A glutamate, the last of three acidic residues in a row, lies in a loop of the bacterial divalent-cation tolerance protein CutA. That loop, a helix and a pair of aromatic strand residues form the core of the site approached here by an antibody Fv. All structures and effects on binding are computed estimates, and none has been measured.

Target: MSDALVVLVTVGEATAGLSLGRSLVEEGLAACVQVIPGGTAIYRWRGAVHVEPQVQLIIKTTAAAWPALQARIVALHDDETPEILALPVTDGLPAYLAWLKDAAA

Starting design: VH: EVQLVQSGAEVKKPGESLKISCKGSGYSFGLLSVGWVRQMPGKGLEWMGIIYPQFSLIRYSPSFQGQVTISADKSISTAYLQWSSLKASDTAMYYCARRLPFKSGRPFAIWGQGTMVTVSS VL: DIQMTQSPSTLSASVGDRVTITCRASQSISKYLAWYQQRPGKAPKLLIYKASSLASGVPSRFSGSGSGTEFTLTISSLQPDDFATYYCQHQRNSESPGTFGQGTKVEIK

The two are predicted to dock like this:
Amino acid sequence: MSDALVVLVTVGEATAGLSLGRSLVEEGLAACVQVIPGGTAIYRWRGAVHVEPQVQLIIKTTAAAWPALQARIVALHDDETPEILALPVTDGLPAYLAWLKDAAA
Amino acid sequence: EVQLVQSGAEVKKPGESLKISCKGSGYSFGLLSVGWVRQMPGKGLEWMGIIYPQFSLIRYSPSFQGQVTISADKSISTAYLQWSSLKASDTAMYYCARRLPFKSGRPFAIWGQGTMVTVSS
Amino acid sequence: DIQMTQSPSTLSASVGDRVTITCRASQSISKYLAWYQQRPGKAPKLLIYKASSLASGVPSRFSGSGSGTEFTLTISSLQPDDFATYYCQHQRNSESPGTFGQGTKVEIK
């Protein structure tokens, strides 16, 4: 059982995603952040369906870093209620998981 | 409905402490941030700082860092603004405001009625 | 910090006039800009968020436009209740959430 997490976060623009990802890695809250533009969000809010471009972040981190990571994303994110979802990593390449654990505190 | 109700007007002398309050109702207080805004007499709006009660995460405007203390008590749905030693220049109207949730761009959508603070000898 | 500059500082207008207020950011804020109205003696009221979205209960004579560094609030036909002070505010939350512009007072001509 690894303590690794994959955290899914969306932002409105690629530049916001790059800035957020850089901060999280520089501060040791994430081992790696992938910034994937070209997405579209479809969701209902206040009685209407919205269709908006979005940028997907895929963040690799640890259970130990997760509380601080979540708080930091909230502090930096442009949305008041940002999409932040943590998924457990059940298994992975041992060398990669070892690196991930050392890279994120 | 959704409301922010602030504590009443205050008349104080320089050097006194003060803590004013902003009570939220009609929503889950801990899930949305609350900001404080100063308006000096005859002047514009100045953002002072914000608190995210869920995380006890506080951000101050550089102009107000170290000048005031922002806090919240989630158990009573209340945010606070506090001075340890008031100055005459703190005479102003103080508003609390709550941000619009979700993907709104975070505007201040709900405002308290304001608390007038007067500091004079 | 991102500085917000409004123009004009004061404008005089008559009921029925088209009024335009401009807000300039010192660096790009994308569409993350809000407009507020404040009548004398009252708390501010949200008019526009995300540059162009009308807040709940705001009349359609109000509209917002712009992105990046230049933004405009337009009142298509000024009404008696619209004589007030208007503020813009950037909404980027990276390091310094939420500086207001200095305000634009709309007065009766």
């Amino acid at each position: 059982m690894s303590d690794a997490l994959v955290v899914l976060v969306t932002v409105g623009e690629a530049t916001a995603g790059l800035s957020l990802g850089r901060s999280l890695v520089e501060e040791g809250l994430a081992a790696c952040v992938q910034v994937i533009p070209g997405g579209t969000a479809i969701y209902r809010w206040r009685g209407a369906v919205h269709v908006e471009p979005q940028v997907q972040l895929i963040i690799k981190t640890t259970a130990a870093a997760w509380p601080a990571l979540q708080a930091r994303i909230v502090a930096l994110h442009d949305d008041e209620t940002p999409e932040i979802l943590a998924l457990p990593v059940t298994d992975g390449l041992p060398a990669y998981l070892a690196w991930l654990k050392d890279a994120a505190a | 409905e959704v409301q922010l109700v602030q504590s009443g007007a205050e008349v104080k002398k320089p050097g006194e402490s003060l803590k004013i309050s902003c009570k939220g109702s009609g929503y889950s207080f801990g899930l949305l941030s609350v900001g404080w805004v100063r308006q000096m007499p005859g002047k514009g709006l100045e953002w002072m700082g914000i608190i995210y009660p869920q995380f006890s995460l506080i951000r101050y405007s550089p102009s107000f860092q170290g000048q005031v203390t922002i806090s919240a008590d989630k158990s009573i749905s209340t945010a606070y603004l506090q001075w340890s030693s008031l100055k005459a220049s703190d005479t102003a109207m103080y508003y609390c405001a709550r941000r619009l949730p979700f993907k709104s761009g975070r505007p201040f959508a709900i405002w308290g009625q304001g608390t007038m603070v007067t500091v004079s000898s | 910090d991102i500085q917000m500059t409004q123009s004009p500082s004061t404008l005089s207008a008559s009921v029925g006039d088209r009024v335009t207020i401009t807000c300039r950011a010192s660096q790009s804020i994308s569409k993350y800009l809000a407009w507020y109205q404040q009548r004398p003696g009252k708390a501010p009221k949200l008019l526009i968020y995300k540059a162009s979205s009308l807040a709940s209960g705001v009349p359609s004579r109000f509209s917002g436009s712009g992105s990046g560094t230049e933004f405009t609030l337009t009142i298509s036909s000024l009404q008696p209740d619209d004589f007030a002070t208007y503020y813009c505010q950037h909404q980027r939350n990276s390091e310094s959430p939420g500086t207001f512009g200095q305000g634009t007072k709309v007065e009766i001509k």

Numbering is sequential along each chain. Antibody residues carry VH or VL, and unprefixed residues belong to the target. Each trial is compared with the baseline, the best design so far.

Q: If we introduce VH L32I + S33R, should we expect the binder to improve?

A: No, expect a decline. In CDR-H1, VH I32 rests against E80 as leucine does. VH R33 trades serine's side-chain hydrogen bond to E80 for a salt bridge and reaches the V74 backbone, while VL N93 loses its bond to D78. Arginine may crowd this spot, but the mutations are not tested separately.

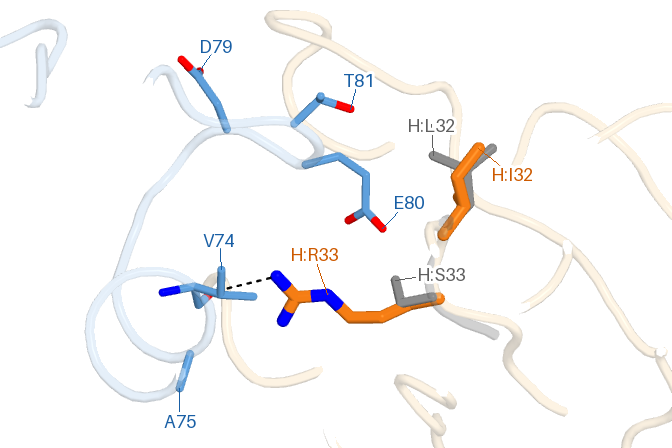
VH L32I + S33R near target V74 and E80, with old side chains gray, new ones orange and the target blue. Each close-up shows one of several predicted models, with close polar atoms joined by dashes; the text counts only contacts that most of the models share.

Q: What does VH P101E do to binding?

A: It is predicted to strengthen binding. The CDR-H3 proline only grazes W45, E80 and T81, whereas glutamate forms a salt bridge with R46, a plausible source of the gain. VL Y49 also settles against W45. The mutation joins the baseline.

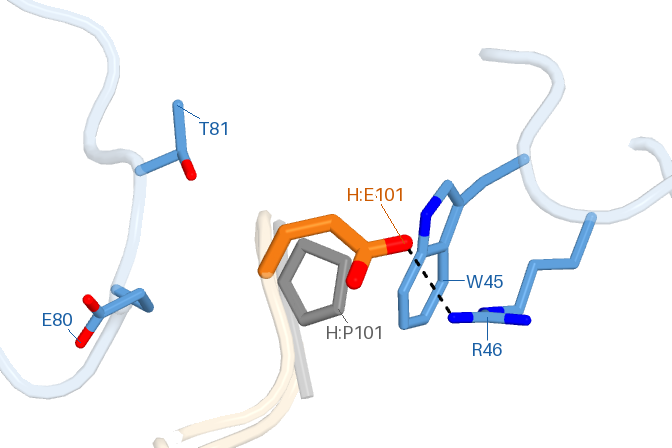
VH P101E with target W45, R46, E80 and T81.

Q: Is VH E101S harmful or helpful to the complex?

A: Very harmful, by prediction, with no reliable placement for the antibody. Serine is too short and uncharged to replace the R46 salt bridge. Yet proline manages without that bridge, so serine may also leave the loop too flexible.

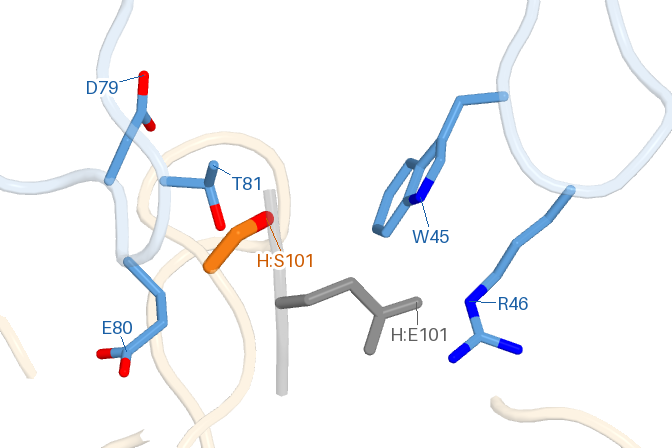
VH E101S laid onto the baseline's pose, near target W45 and R46.

Q: If we introduce VH F102Y, should we expect an improvement?

A: No, a decline is expected. Both CDR-H3 rings lie against Y43, W45 and T81, with the same backbone hydrogen bonds to E80 and T81. The contacts do not explain the loss, though the added hydroxyl may be awkward to bury.

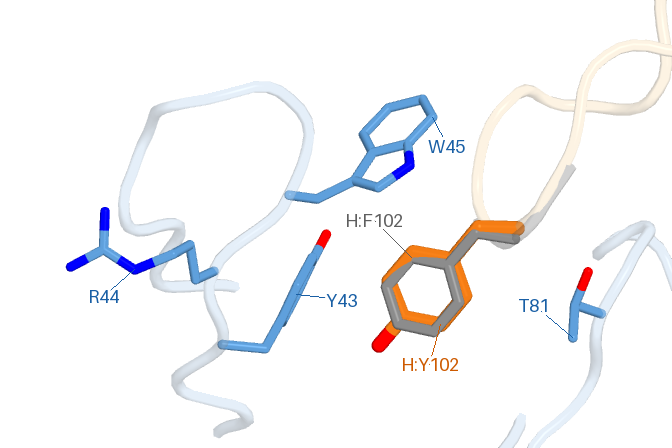
VH F102Y with target Y43, W45 and T81.

Q: What does VH L32T + VL Y49N do to binding?

A: It sharply weakens predicted binding, and no dependable pose emerges. In the baseline, VH L32 leans on E80 and the framework residue VL Y49 on W45. Smaller, polar replacements could remove both supports, but the blame cannot be divided.

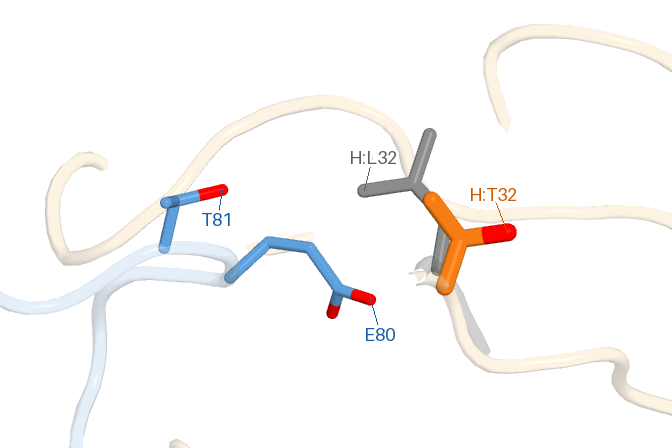
VH L32T laid onto the baseline's pose, near target E80 and T81.

Q: Is VL N93S harmful or helpful?

A: Neither; it is modelled as roughly neutral. This CDR-L3 serine keeps asparagine's hydrogen bonds to D78 and the H77 backbone, giving up the one to A75. A small polar residue seems sufficient here. The baseline keeps asparagine.

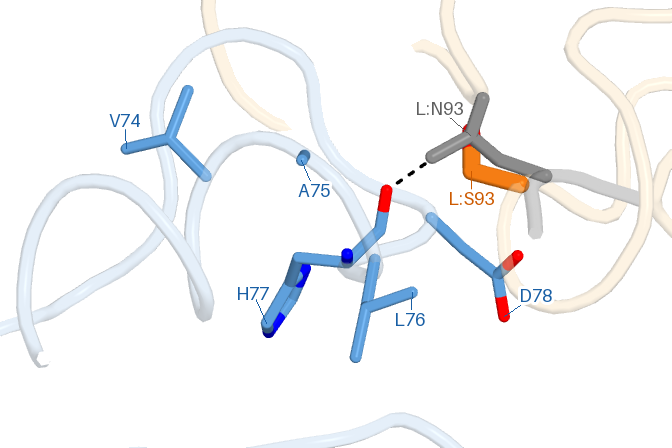
VL N93S with target A75, H77 and D78.

Q: If we introduce VL Y49L, should the binder improve?

A: No, expect no meaningful change. Leucine covers W45 as tyrosine does, and VH L100 also gains contact with that ring. Nonpolar bulk appears to matter more than aromaticity here. Tyrosine stays.

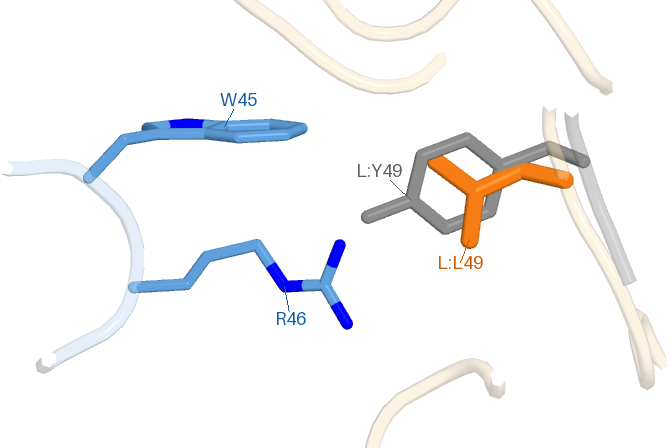
VL Y49L with target W45 and R46.

Q: What does VH F102P do to binding?

A: It is predicted to weaken binding greatly, leaving the pose uncertain. Proline lacks both the aromatic ring that meets Y43 and W45 and the backbone NH available for pairing with the E80–T81 stretch. Either loss could be responsible.

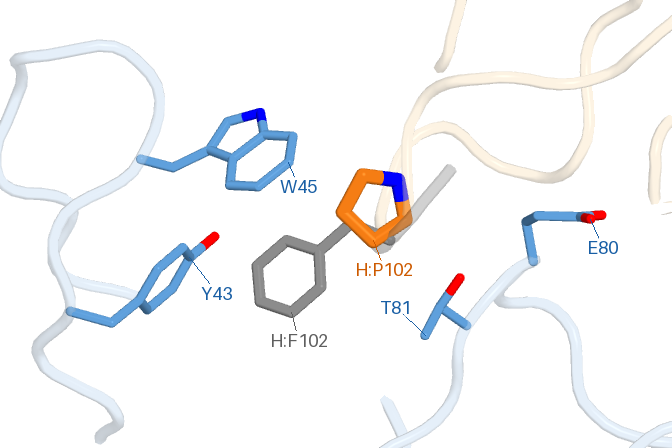
VH F102P with target Y43, W45, E80 and T81.

Q: Is VL S96R harmful or helpful?

A: Neither, according to the prediction. The CDR-L3 serine just brushes A75, and arginine finds no lasting partner, so its charge probably has little to act on. It is not kept.

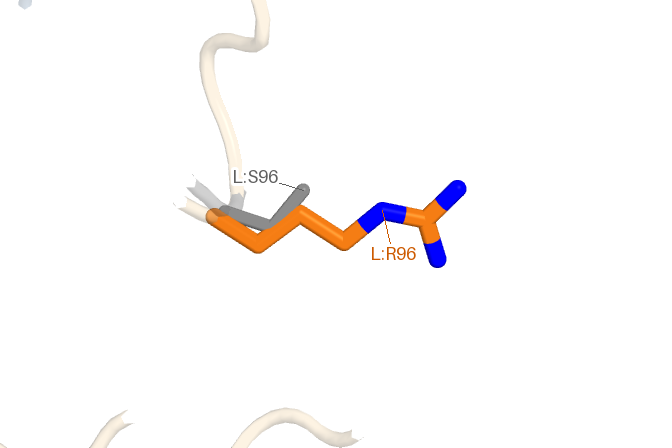
VL S96R, with no target residue close enough to draw.

Q: If we introduce VH Y52K, should we expect a better binder?

A: Yes, improvement is expected. In CDR-H2, lysine preserves tyrosine's contact with V74 and adds a salt bridge to E80 and a hydrogen bond to its backbone. Its hydrocarbon stem and charged tip seem to suit these unlike neighbors. The gain comes even though VH R106 loses its E80 bridge and VH R98 sits near the like-charged R46. This becomes the baseline.

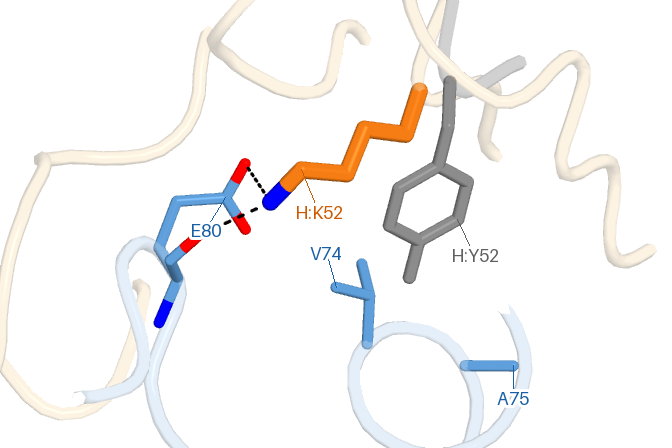
VH Y52K with target V74, A75 and E80.

Q: What does VH R99P + VL S94F do to binding?

A: It strengthens predicted binding. VH P99 gives up arginine's salt bridge and hardly reaches E80. VL F94, replacing a serine with no stable contact, rests on A75 and pairs with its backbone. In CDR-H3, VH E101, S104 and G105 gain backbone hydrogen bonds to T81, D79 and D78 respectively, although VH K103 loses its D79 bridge. Loop shaping by proline and new nonpolar contact could each contribute. Both mutations are carried forward.

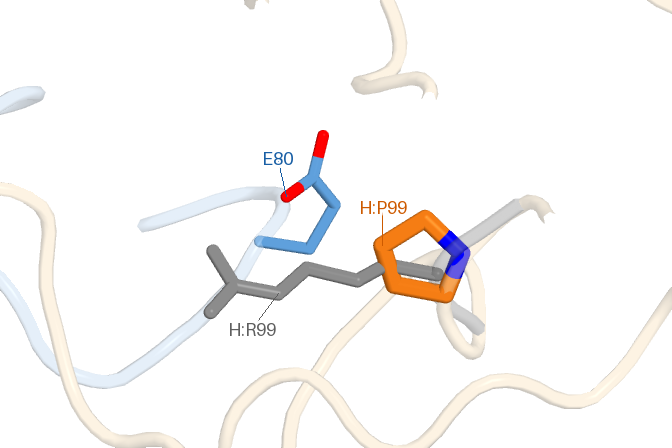
VH R99P beside target E80.

Q: Is VH R106T harmful or helpful?

A: Strongly harmful, as computed. In the current baseline this CDR-H3 arginine again bridges to E80 and hydrogen-bonds to the H77 and D79 backbones. Threonine scarcely reaches E80, and VH F102 loses its backbone pairing with T81. A new bridge from VH K103 to E52 does not compensate, suggesting that the long arginine anchors the loop.

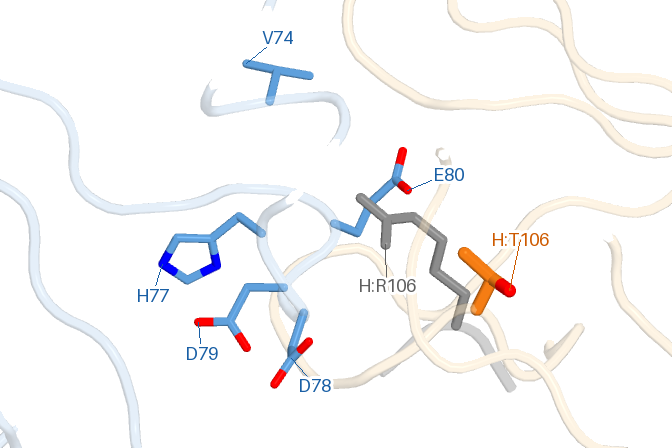
VH R106T with target H77, D79 and E80.

Q: If we introduce VH E101R + VL N93Y, should we expect an improvement?

A: No, expect a decline. VH R101 keeps backbone bonding to T81 but loses glutamate's contacts with W45 and R46, whose positive charge it now shares. VL Y93 lies along L76, H77 and D78 without asparagine's hydrogen bonds. VH F102 also leaves Y43. Either mutation could account for the drop.

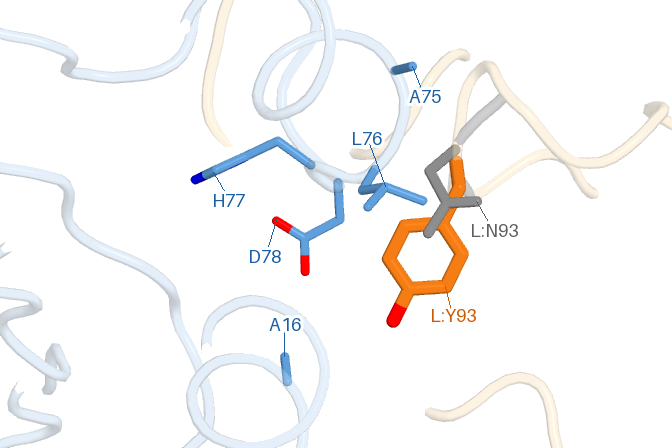
VL N93Y with target L76, H77 and D78.

Q: What does VH L57G + VL Y32R do to binding?

A: It weakens modelled binding by a wide margin. Glycine removes the CDR-H2 leucine's cover over V74 and A75. In CDR-L1, arginine swaps tyrosine's hydrogen bond to D78 for a salt bridge, while VL R92 loses its bridge to E13. Exposed helix surface and competing arginines are both possible causes.

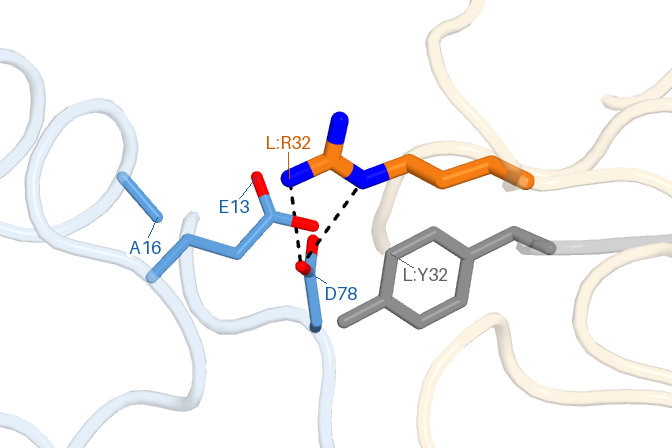
VL Y32R with target E13, A16 and D78.

Q: Is VH K103G + VL F94S harmful or helpful?

A: Harmful, the prediction says. Glycine gives up lysine's packing against Y43 and D79, and VL S94 hydrogen-bonds to D78 instead of resting on A75. VH F102 loses its backbone pairing with E80 and T81 while VH G105 forms new bonds, hinting that CDR-H3 shifts. The individual effects remain unknown.

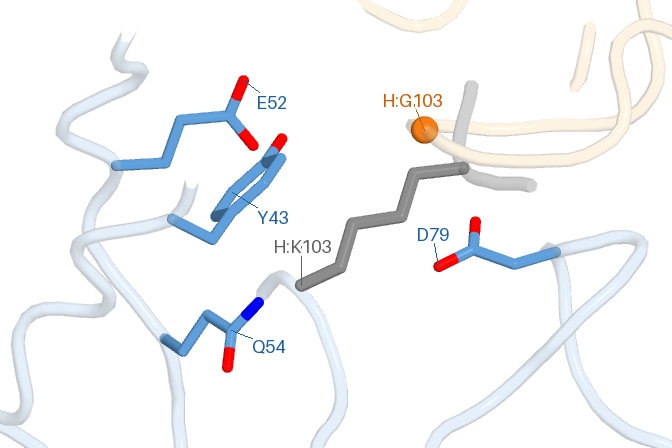
VH K103G with target Y43, E52 and D79.

Q: If we introduce VH G105T + R106P, should the binder improve?

A: No, expect a steep decline. VH T105 keeps glycine's backbone pairing with D78 and adds side-chain contact, but VH P106 retains none of arginine's bonds to H77, D79 and E80. VH L57 also lifts off the helix. Losing the arginine is the likely cause, since VH R106T alone is also costly, though VH G105T may contribute.

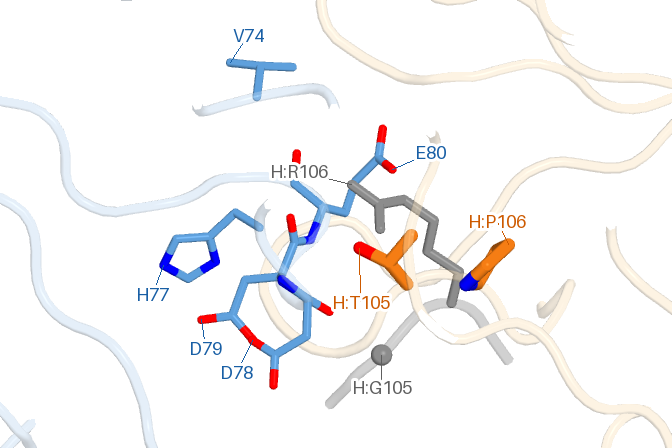
VH G105T + R106P with target H77, D78, D79 and E80.

The best design overall carries VH Y52K + R99P + P101E and VL S94F. It is predicted to bind far better than the start, with a confidently modelled interface.

Final design: VH: EVQLVQSGAEVKKPGESLKISCKGSGYSFGLLSVGWVRQMPGKGLEWMGIIKPQFSLIRYSPSFQGQVTISADKSISTAYLQWSSLKASDTAMYYCARPLEFKSGRPFAIWGQGTMVTVSS VL: DIQMTQSPSTLSASVGDRVTITCRASQSISKYLAWYQQRPGKAPKLLIYKASSLASGVPSRFSGSGSGTEFTLTISSLQPDDFATYYCQHQRNFESPGTFGQGTKVEIK

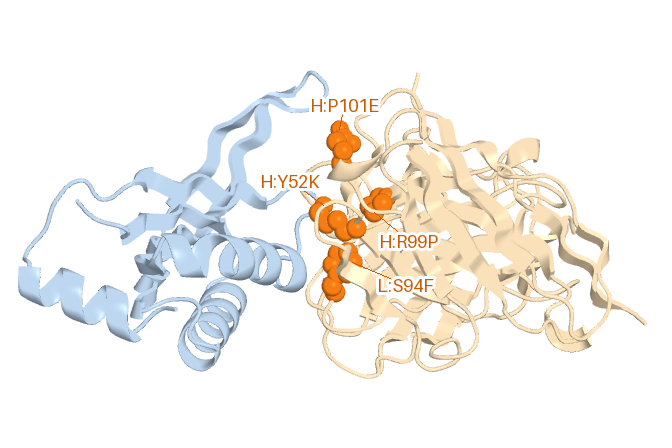
The whole final complex, with the target pale blue, the binder pale orange and the changed side chains as orange spheres.

For this target, the predictions favor long, positive side chains at VH 52 and VH 106 around E80, and glutamate at VH 101 facing R46. They favor phenylalanine at VH 102 against Y43 and W45, with the CDR-H3 backbone free to pair along D78–T81. The best model also covers the helix at V74 and A75 with VH F55, VH L57 and VL F94, and meets D78 with VL Y32, R92 and N93, although these residues' separate contributions are less certain. Leucine at VL 49, serine at VL 93 and arginine at VL 96 appear tolerated.

The predictions argue against replacing VH R106 with a short residue, putting serine at VH 101, or changing VH F102 to tyrosine or proline. They also discourage adding positive charge simply because the site is acidic: the variants with arginine at VH 33 or VL 32 each gain a salt bridge and still fare worse, albeit alongside another mutation. A new charge looks most useful where it reaches a partner while preserving the packing already there.